# Antibody variants against a GIY-YIG domain-containing protein

The target is a GIY-YIG domain-containing protein, of which the sequence here may be one domain. Its modelled binding site combines strands, helices and loops near both termini.

Target sequence: MEEKKETIQKNYTYILKCSDGTLYTGWTNDLTKRLKAHNDGRGARYTKTRRPVALAYYESFCSKEEAMRREYEIKHLTRKEKEKLIQNQKENPA

Starting antibody Fv: VH: QVQLVQSGAEVKKPGASVKVSCKAFGYTSYYAPIHWVRQAPGQGLEWVGWIRPAYGSTRYAQKFQGRVTMTRDTSISTAYMELSRLRSDDTAVYYCARDSGQGVPMLYSWGQGTMVTVSS VL: DIQMTQSPSSVSASVGDRVTIACQASQYVSDEVNWYQQRPGKAPQLLIYKASTLYSGVPSRFSGSGSGTDFTLTINSLQPEDFATYYCQQVLYYPPTFGGGTKLEIK

Backbone model:
Amino acid sequence: MEEKKETIQKNYTYILKCSDGTLYTGWTNDLTKRLKAHNDGRGARYTKTRRPVALAYYESFCSKEEAMRREYEIKHLTRKEKEKLIQNQKENPA
Amino acid sequence: QVQLVQSGAEVKKPGASVKVSCKAFGYTSYYAPIHWVRQAPGQGLEWVGWIRPAYGSTRYAQKFQGRVTMTRDTSISTAYMELSRLRSDDTAVYYCARDSGQGVPMLYSWGQGTMVTVSS
Amino acid sequence: DIQMTQSPSSVSASVGDRVTIACQASQYVSDEVNWYQQRPGKAPQLLIYKASTLYSGVPSRFSGSGSGTDFTLTINSLQPEDFATYYCQQVLYYPPTFGGGTKLEIK
């Protein structure tokens, strides 16, 4: 008999605003740990020299595959399109 | 904020199917799930499942698996729930509700409900 | 499925009273519990998420606490609009189950 319940998985696609004003897109299963890693210089080569970084936007998904698909989509948006995502989330908080 | 408007009340016979619609007005993210929750008369709330409109992905409660189908039409910002092989204990108000899509599952905006009555 | 047991099932109270509603999960759910208010004839409305975080626009007389299996919703200084049914919901495991509800009635 299976006793374990399936957890509601938490996978995120996110945008960081870097210290030079540029935007970085990634995915993670733990936003808090990932943001700390970026700011500790252990996150990504791009963000290491552009610290501090701040979380500007995120979406959540129940699978890493969906989060990674969305990361790819967001990475291919223009700067203007990413700014629209960020602004829409600010104007429509849950 | 998001406003959700559902289709009108339905009266069905046992064995029939029902399809309830849920149209979103205002800002909406197609990447946040739309949940369906039902409430039998005088009873509590019961989760049916969710659909993520952007990808059409779904998750259903096990007791409804095989009888429920959730779909959407993003061109008109509408989600649908269809329940088949109806029986009298499916009589309930069916709500759609918006998830935040931001990692904490919470149903922050609800439709007005659709009464589905299943009787002989 | 995780059972969420609410107590009491109903409570009578007067305007100005303080009311506490309990919710117990059948297994550990961390702080992943939401609270909803449902006025008669209306859809539920979100009050609290993550056990203790007040949703935007909810009056400060509402508060939530708890972690693990035992959770409470407290309403300080009841107002006439607070007479409703209250539901907890765990959101750690599928299916995200609701409690049976607590009906708060005017005395």

Binder residues carry H: or L: for the heavy or light chain, and target residues have no prefix. Numbering is sequential along each chain. All structures and binding outcomes are computed, and none has been measured. Each mutant is made from and compared with the baseline, the best design so far.

## Phenylalanine in place of L:Tyr94

In CDR-L3, L:Tyr94 lies against Glu6, Thr7 and Ile8 and shares a backbone hydrogen bond with Glu6. Phenylalanine is expected to weaken the complex. The mutant cannot be placed reliably, and the old contacts do not explain why the hydroxyl matters.

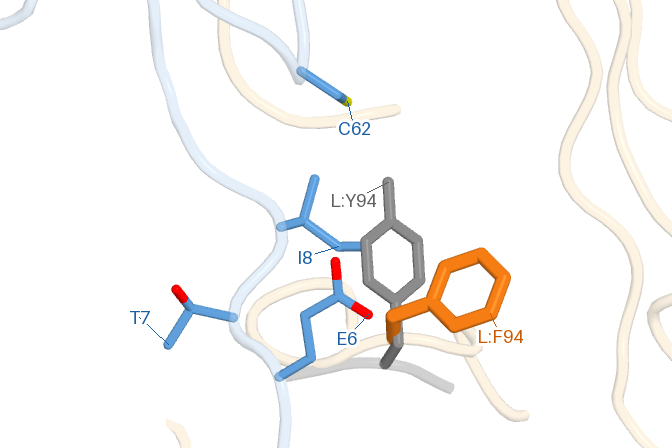
Phenylalanine (orange) in place of L:Tyr94 (gray), with target residues Glu6, Thr7, Ile8 and Cys62 in blue. Dashes in these pictures mark polar contacts in a single prediction; some don't hold up in repeat predictions, and the text doesn't count them.

## Histidine in place of H:Tyr55

H:Tyr55 of CDR-H2 rests on Glu66 and Arg69 and hydrogen-bonds to Glu73. Here histidine sharply lowers predicted binding. Its contacts are uncertain, but the shorter side chain probably cannot span these helical residues.

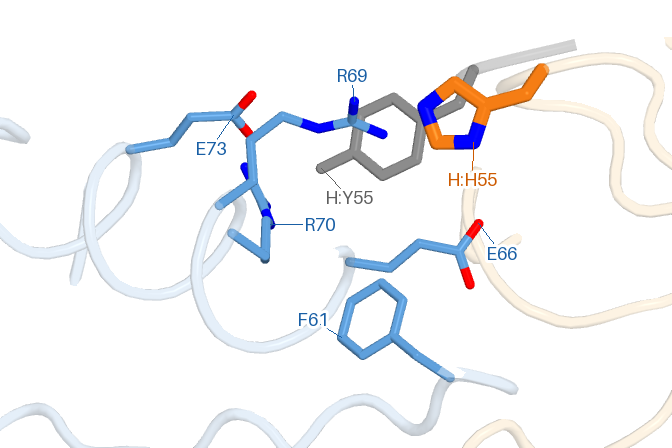
Histidine in place of H:Tyr55, with target Glu66, Arg69 and Glu73.

## Lysine in place of H:Arg52

H:Arg52, also in CDR-H2, touches Phe61, forms a salt bridge with Glu66 and hydrogen-bonds to the Ser60 backbone. For lysine, the predicted outcome is a large loss of affinity. No dependable structure emerges. Since the charge is retained, arginine's flat, multiply hydrogen-bonding guanidinium group seems to matter.

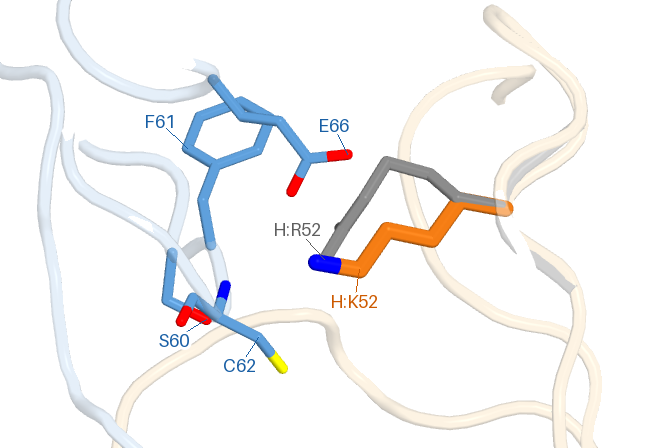
Lysine in place of H:Arg52, overlaid on the baseline pose, with target Ser60, Phe61 and Glu66.

## Lysine in place of L:Tyr93

L:Tyr93 of CDR-L3 lies against Lys5 and Thr7. Lysine is expected to weaken the complex greatly. The binding geometry is unresolved, although lost aromatic packing is a plausible cause.

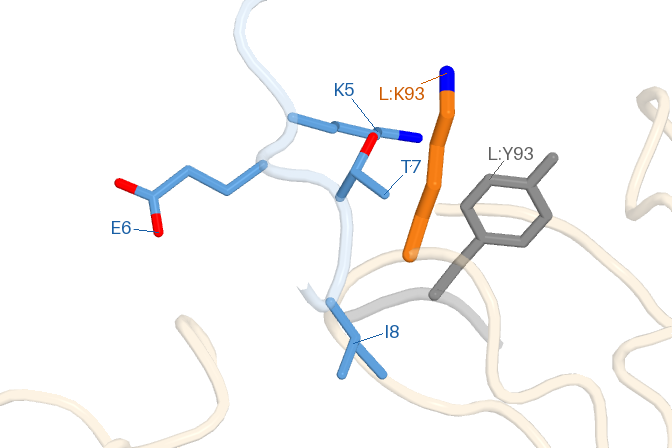
Lysine in place of L:Tyr93, with target Lys5 through Ile8.

## Tyrosine in place of H:Gly103

In CDR-H3, the backbone of H:Gly103 hydrogen-bonds to Ser60. Here tyrosine lowers predicted binding. The model gives no trustworthy contacts, but the ring may be too large for this part of the loop.

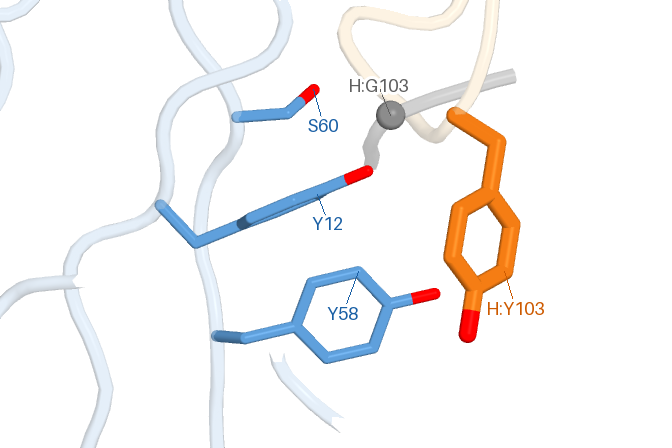
Tyrosine in place of H:Gly103, with target Tyr12, Tyr58 and Ser60.

## Arginine in place of H:Ser57

H:Ser57 of CDR-H2 hydrogen-bonds to Glu66. For arginine, the prediction is a large loss of affinity. Its placement is uncertain. Although its charge complements Glu66, a long cation may crowd or repel H:Arg52, which already engages that glutamate.

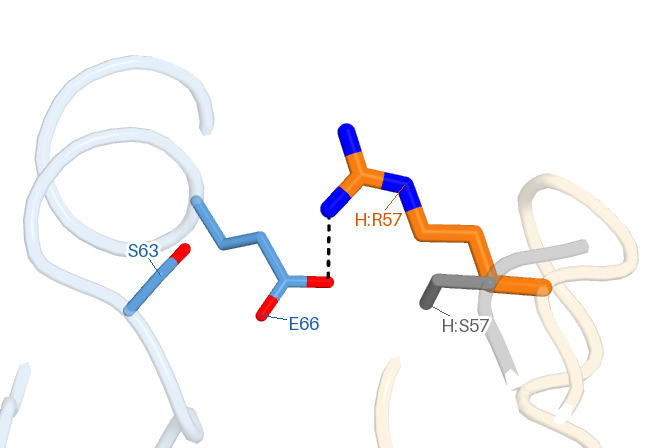
Arginine in place of H:Ser57, with target Ser63 and Glu66.

## Arginine in place of L:Tyr93

This mutant exchanges the ring beside Lys5 and Thr7 for a guanidinium group. The replacement is expected to weaken the complex severely. No reliable arrangement is found, and arginine appears no better than lysine at reproducing tyrosine's packing.

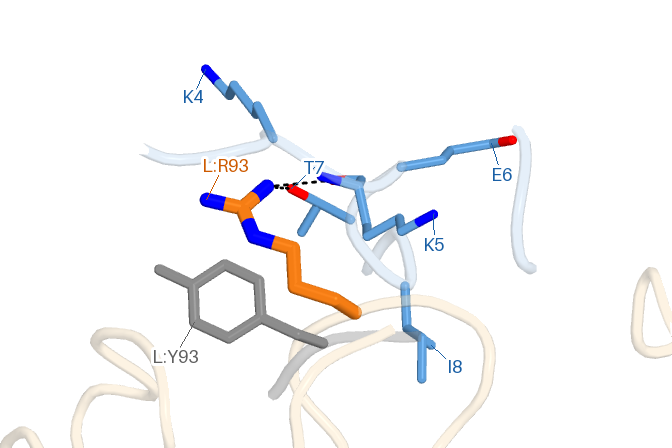
Arginine in place of L:Tyr93, with target Lys4 through Ile8.

## Aspartate in place of H:Tyr31

H:Tyr31 of CDR-H1 contacts Glu59, Phe61 and Arg70 and hydrogen-bonds to Arg70 and Glu73. Here aspartate greatly lowers computed binding. New contacts cannot be assigned, but it probably sacrifices reach and packing while bringing negative charge near the glutamates.

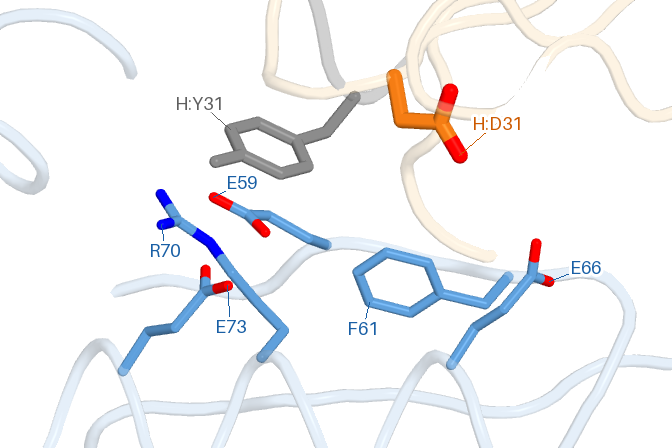
Aspartate in place of H:Tyr31, with target Glu59, Phe61, Arg70 and Glu73.

## Leucine in place of H:Gly101

H:Gly101 of CDR-H3 holds Ser60 through backbone hydrogen bonds. For leucine, the predicted outcome is a gain of affinity, and this mutant replaces the starting design as the baseline.

Leucine keeps those bonds and adds packing against Glu59. Elsewhere, H:Gln102 gains a hydrogen bond to Gln89 but loses its backbone bond to Ser60, and L:Pro96 meets Ile8. H:Tyr31 releases Glu59, and H:Met106 releases Ala94. The benefit may come from covering more of the target strand with a less flexible loop.

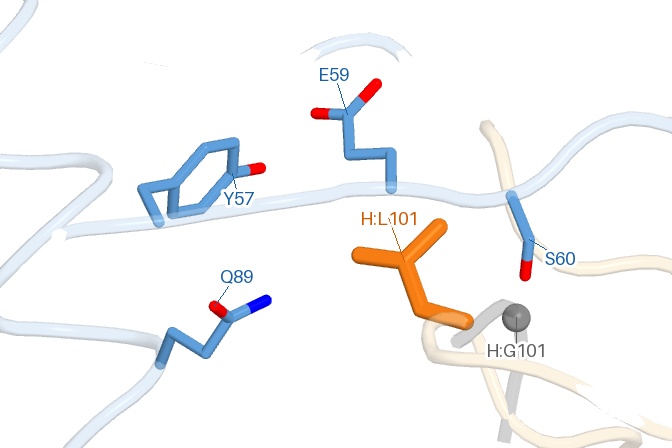
Leucine in place of H:Gly101, with target Tyr57, Glu59, Ser60 and Gln89.

## Tryptophan in place of H:Tyr31

H:Tyr31 now touches Phe61 and Arg70 and still hydrogen-bonds to Arg70 and Glu73. Tryptophan is expected to weaken the complex greatly. Its fit is unresolved. Together with the aspartate mutant, this suggests that both tyrosine's size and its hydroxyl matter.

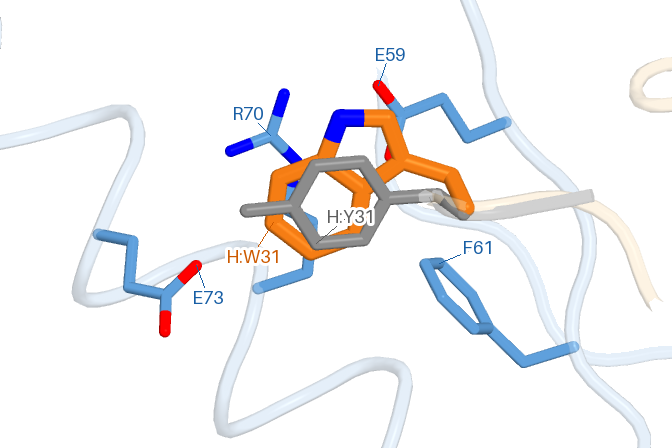
Tryptophan in place of H:Tyr31, with target Phe61, Arg70 and Glu73.

## Glutamine in place of H:Leu101

H:Leu101 lies against Glu59, with its backbone bonded to Ser60. Here glutamine keeps predicted binding roughly steady, so leucine stays. Glutamine preserves these contacts and adds hydrogen bonds to Tyr57 and Glu59, plus a backbone bond with Ala94. The new bonds may only repay the cost of stripping water from the amide.

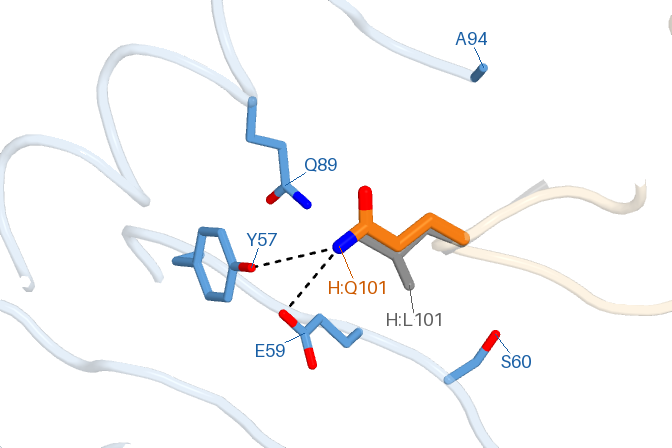
Glutamine in place of H:Leu101, with target Tyr57, Glu59, Ser60 and Ala94.

## Phenylalanine in place of H:Tyr108

H:Tyr108 of CDR-H3 rests on the C-terminal Ala94. For phenylalanine, the prediction is essentially no change in affinity, and tyrosine is retained. The ring still meets Ala94, suggesting that the hydroxyl contributes little.

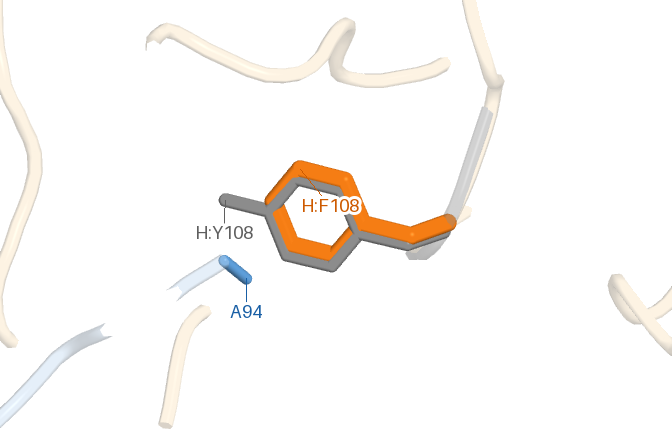
Phenylalanine in place of H:Tyr108, with target Ala94.

## Glutamate in place of L:Tyr93

This replacement puts an acid where tyrosine meets Lys5 and Thr7. It is expected to weaken the complex greatly.

Glutamate only grazes Glu6, Thr7 and Ile8. The salt bridge from L:Glu32 to Lys10 disappears, as does the packing of L:Gln27 against Lys5 and H:Tyr31 against Phe61. New contacts from H:Asp99 and H:Pro105 to Gln9, and from H:Met106 to Ala94, apparently cannot compensate. Because both charges fare badly here, loss of the ring is the likeliest shared cause.

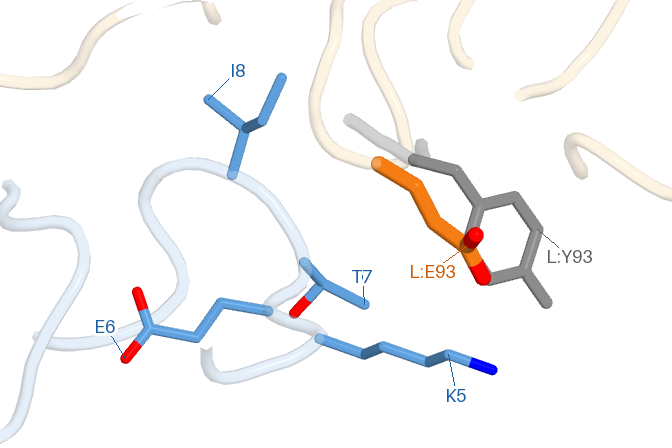
Glutamate in place of L:Tyr93, with target Lys5 through Ile8.

## Methionine in place of H:Pro105

H:Pro105 of CDR-H3 has no persistent contact with the target. Here methionine raises predicted binding and joins H:Leu101 in the baseline. It reaches Ile8, while H:Ser100 and the H:Leu101 backbone gain hydrogen bonds to the Ala94 backbone. The longer side chain probably adds hydrophobic packing, and removing proline may let the loop settle differently.

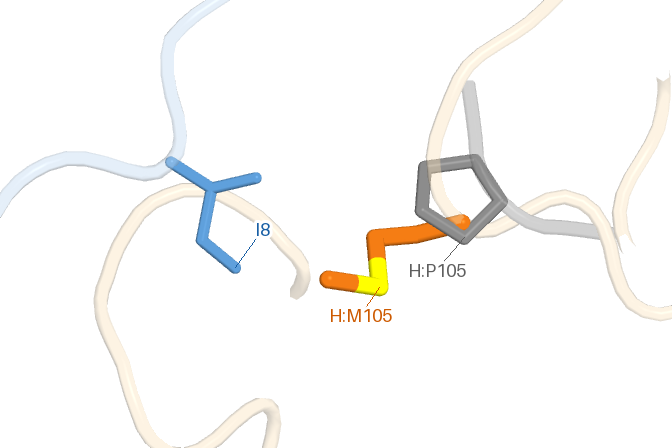
Methionine in place of H:Pro105, with target Ile8.

## Valine in place of H:Gly103

This mutant adds a small branched side chain where the glycine backbone bonds to Ser60. The predicted outcome is a gain of affinity, and valine is carried forward.

Valine only brushes Ser60, and H:Gln102 loses its backbone bond to Tyr58, so the contacts do not explain the gain. Valine may restrain the loop without tyrosine's bulk, although the two were tested on different baselines.

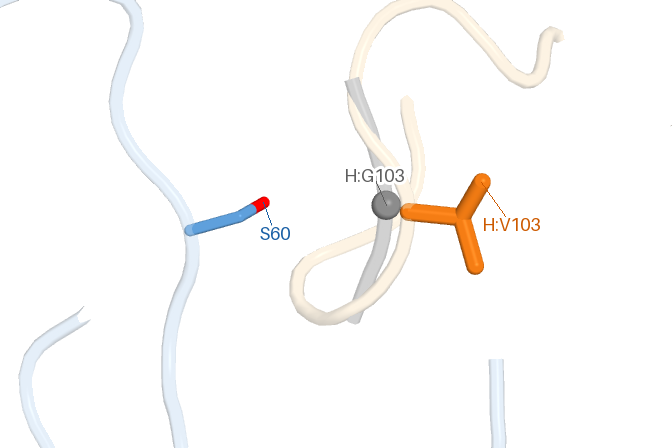
Valine in place of H:Gly103, with target Ser60.

## The final design and the target's preferences

The best design has leucine in place of H:Gly101, valine in place of H:Gly103 and methionine in place of H:Pro105. It is predicted to bind far better than the start, and its interface is modelled with confidence.

Final sequence: VH: QVQLVQSGAEVKKPGASVKVSCKAFGYTSYYAPIHWVRQAPGQGLEWVGWIRPAYGSTRYAQKFQGRVTMTRDTSISTAYMELSRLRSDDTAVYYCARDSLQVVMMLYSWGQGTMVTVSS VL: DIQMTQSPSSVSASVGDRVTIACQASQYVSDEVNWYQQRPGKAPQLLIYKASTLYSGVPSRFSGSGSGTDFTLTINSLQPEDFATYYCQQVLYYPPTFGGGTKLEIK

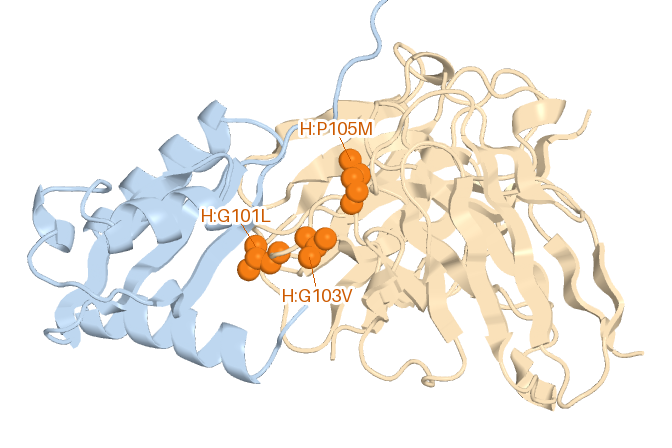
The whole final complex, with the target pale blue, the binder pale orange and side chains differing from the start as orange spheres.

Against the helix bearing Glu66, Arg69, Arg70 and Glu73, the predictions favor tyrosines that both pack and hydrogen-bond, H:Tyr31 and H:Tyr55. Glu66 is best served by H:Arg52 alongside the small H:Ser57. Along the N-terminal loop, they favor the rings of L:Tyr93 and L:Tyr94. Backbone pairing by L:Leu92 and salt bridges from H:Arg59 to Glu6 and L:Glu32 to Lys10 also hold this loop in the model, though these positions were not varied.

In CDR-H3, the predictions favor leucine or glutamine at H:101 to cover Glu59 while keeping the backbone bonds to Ser60, compact valine at H:103, and methionine at H:105 to reach Ile8. Either tyrosine or phenylalanine serves at H:108. They disfavor charge at L:93, tyrosine at H:103, arginine at H:57 and aspartate at H:31, as well as seemingly conservative replacements at H:31, H:52, H:55 and L:94.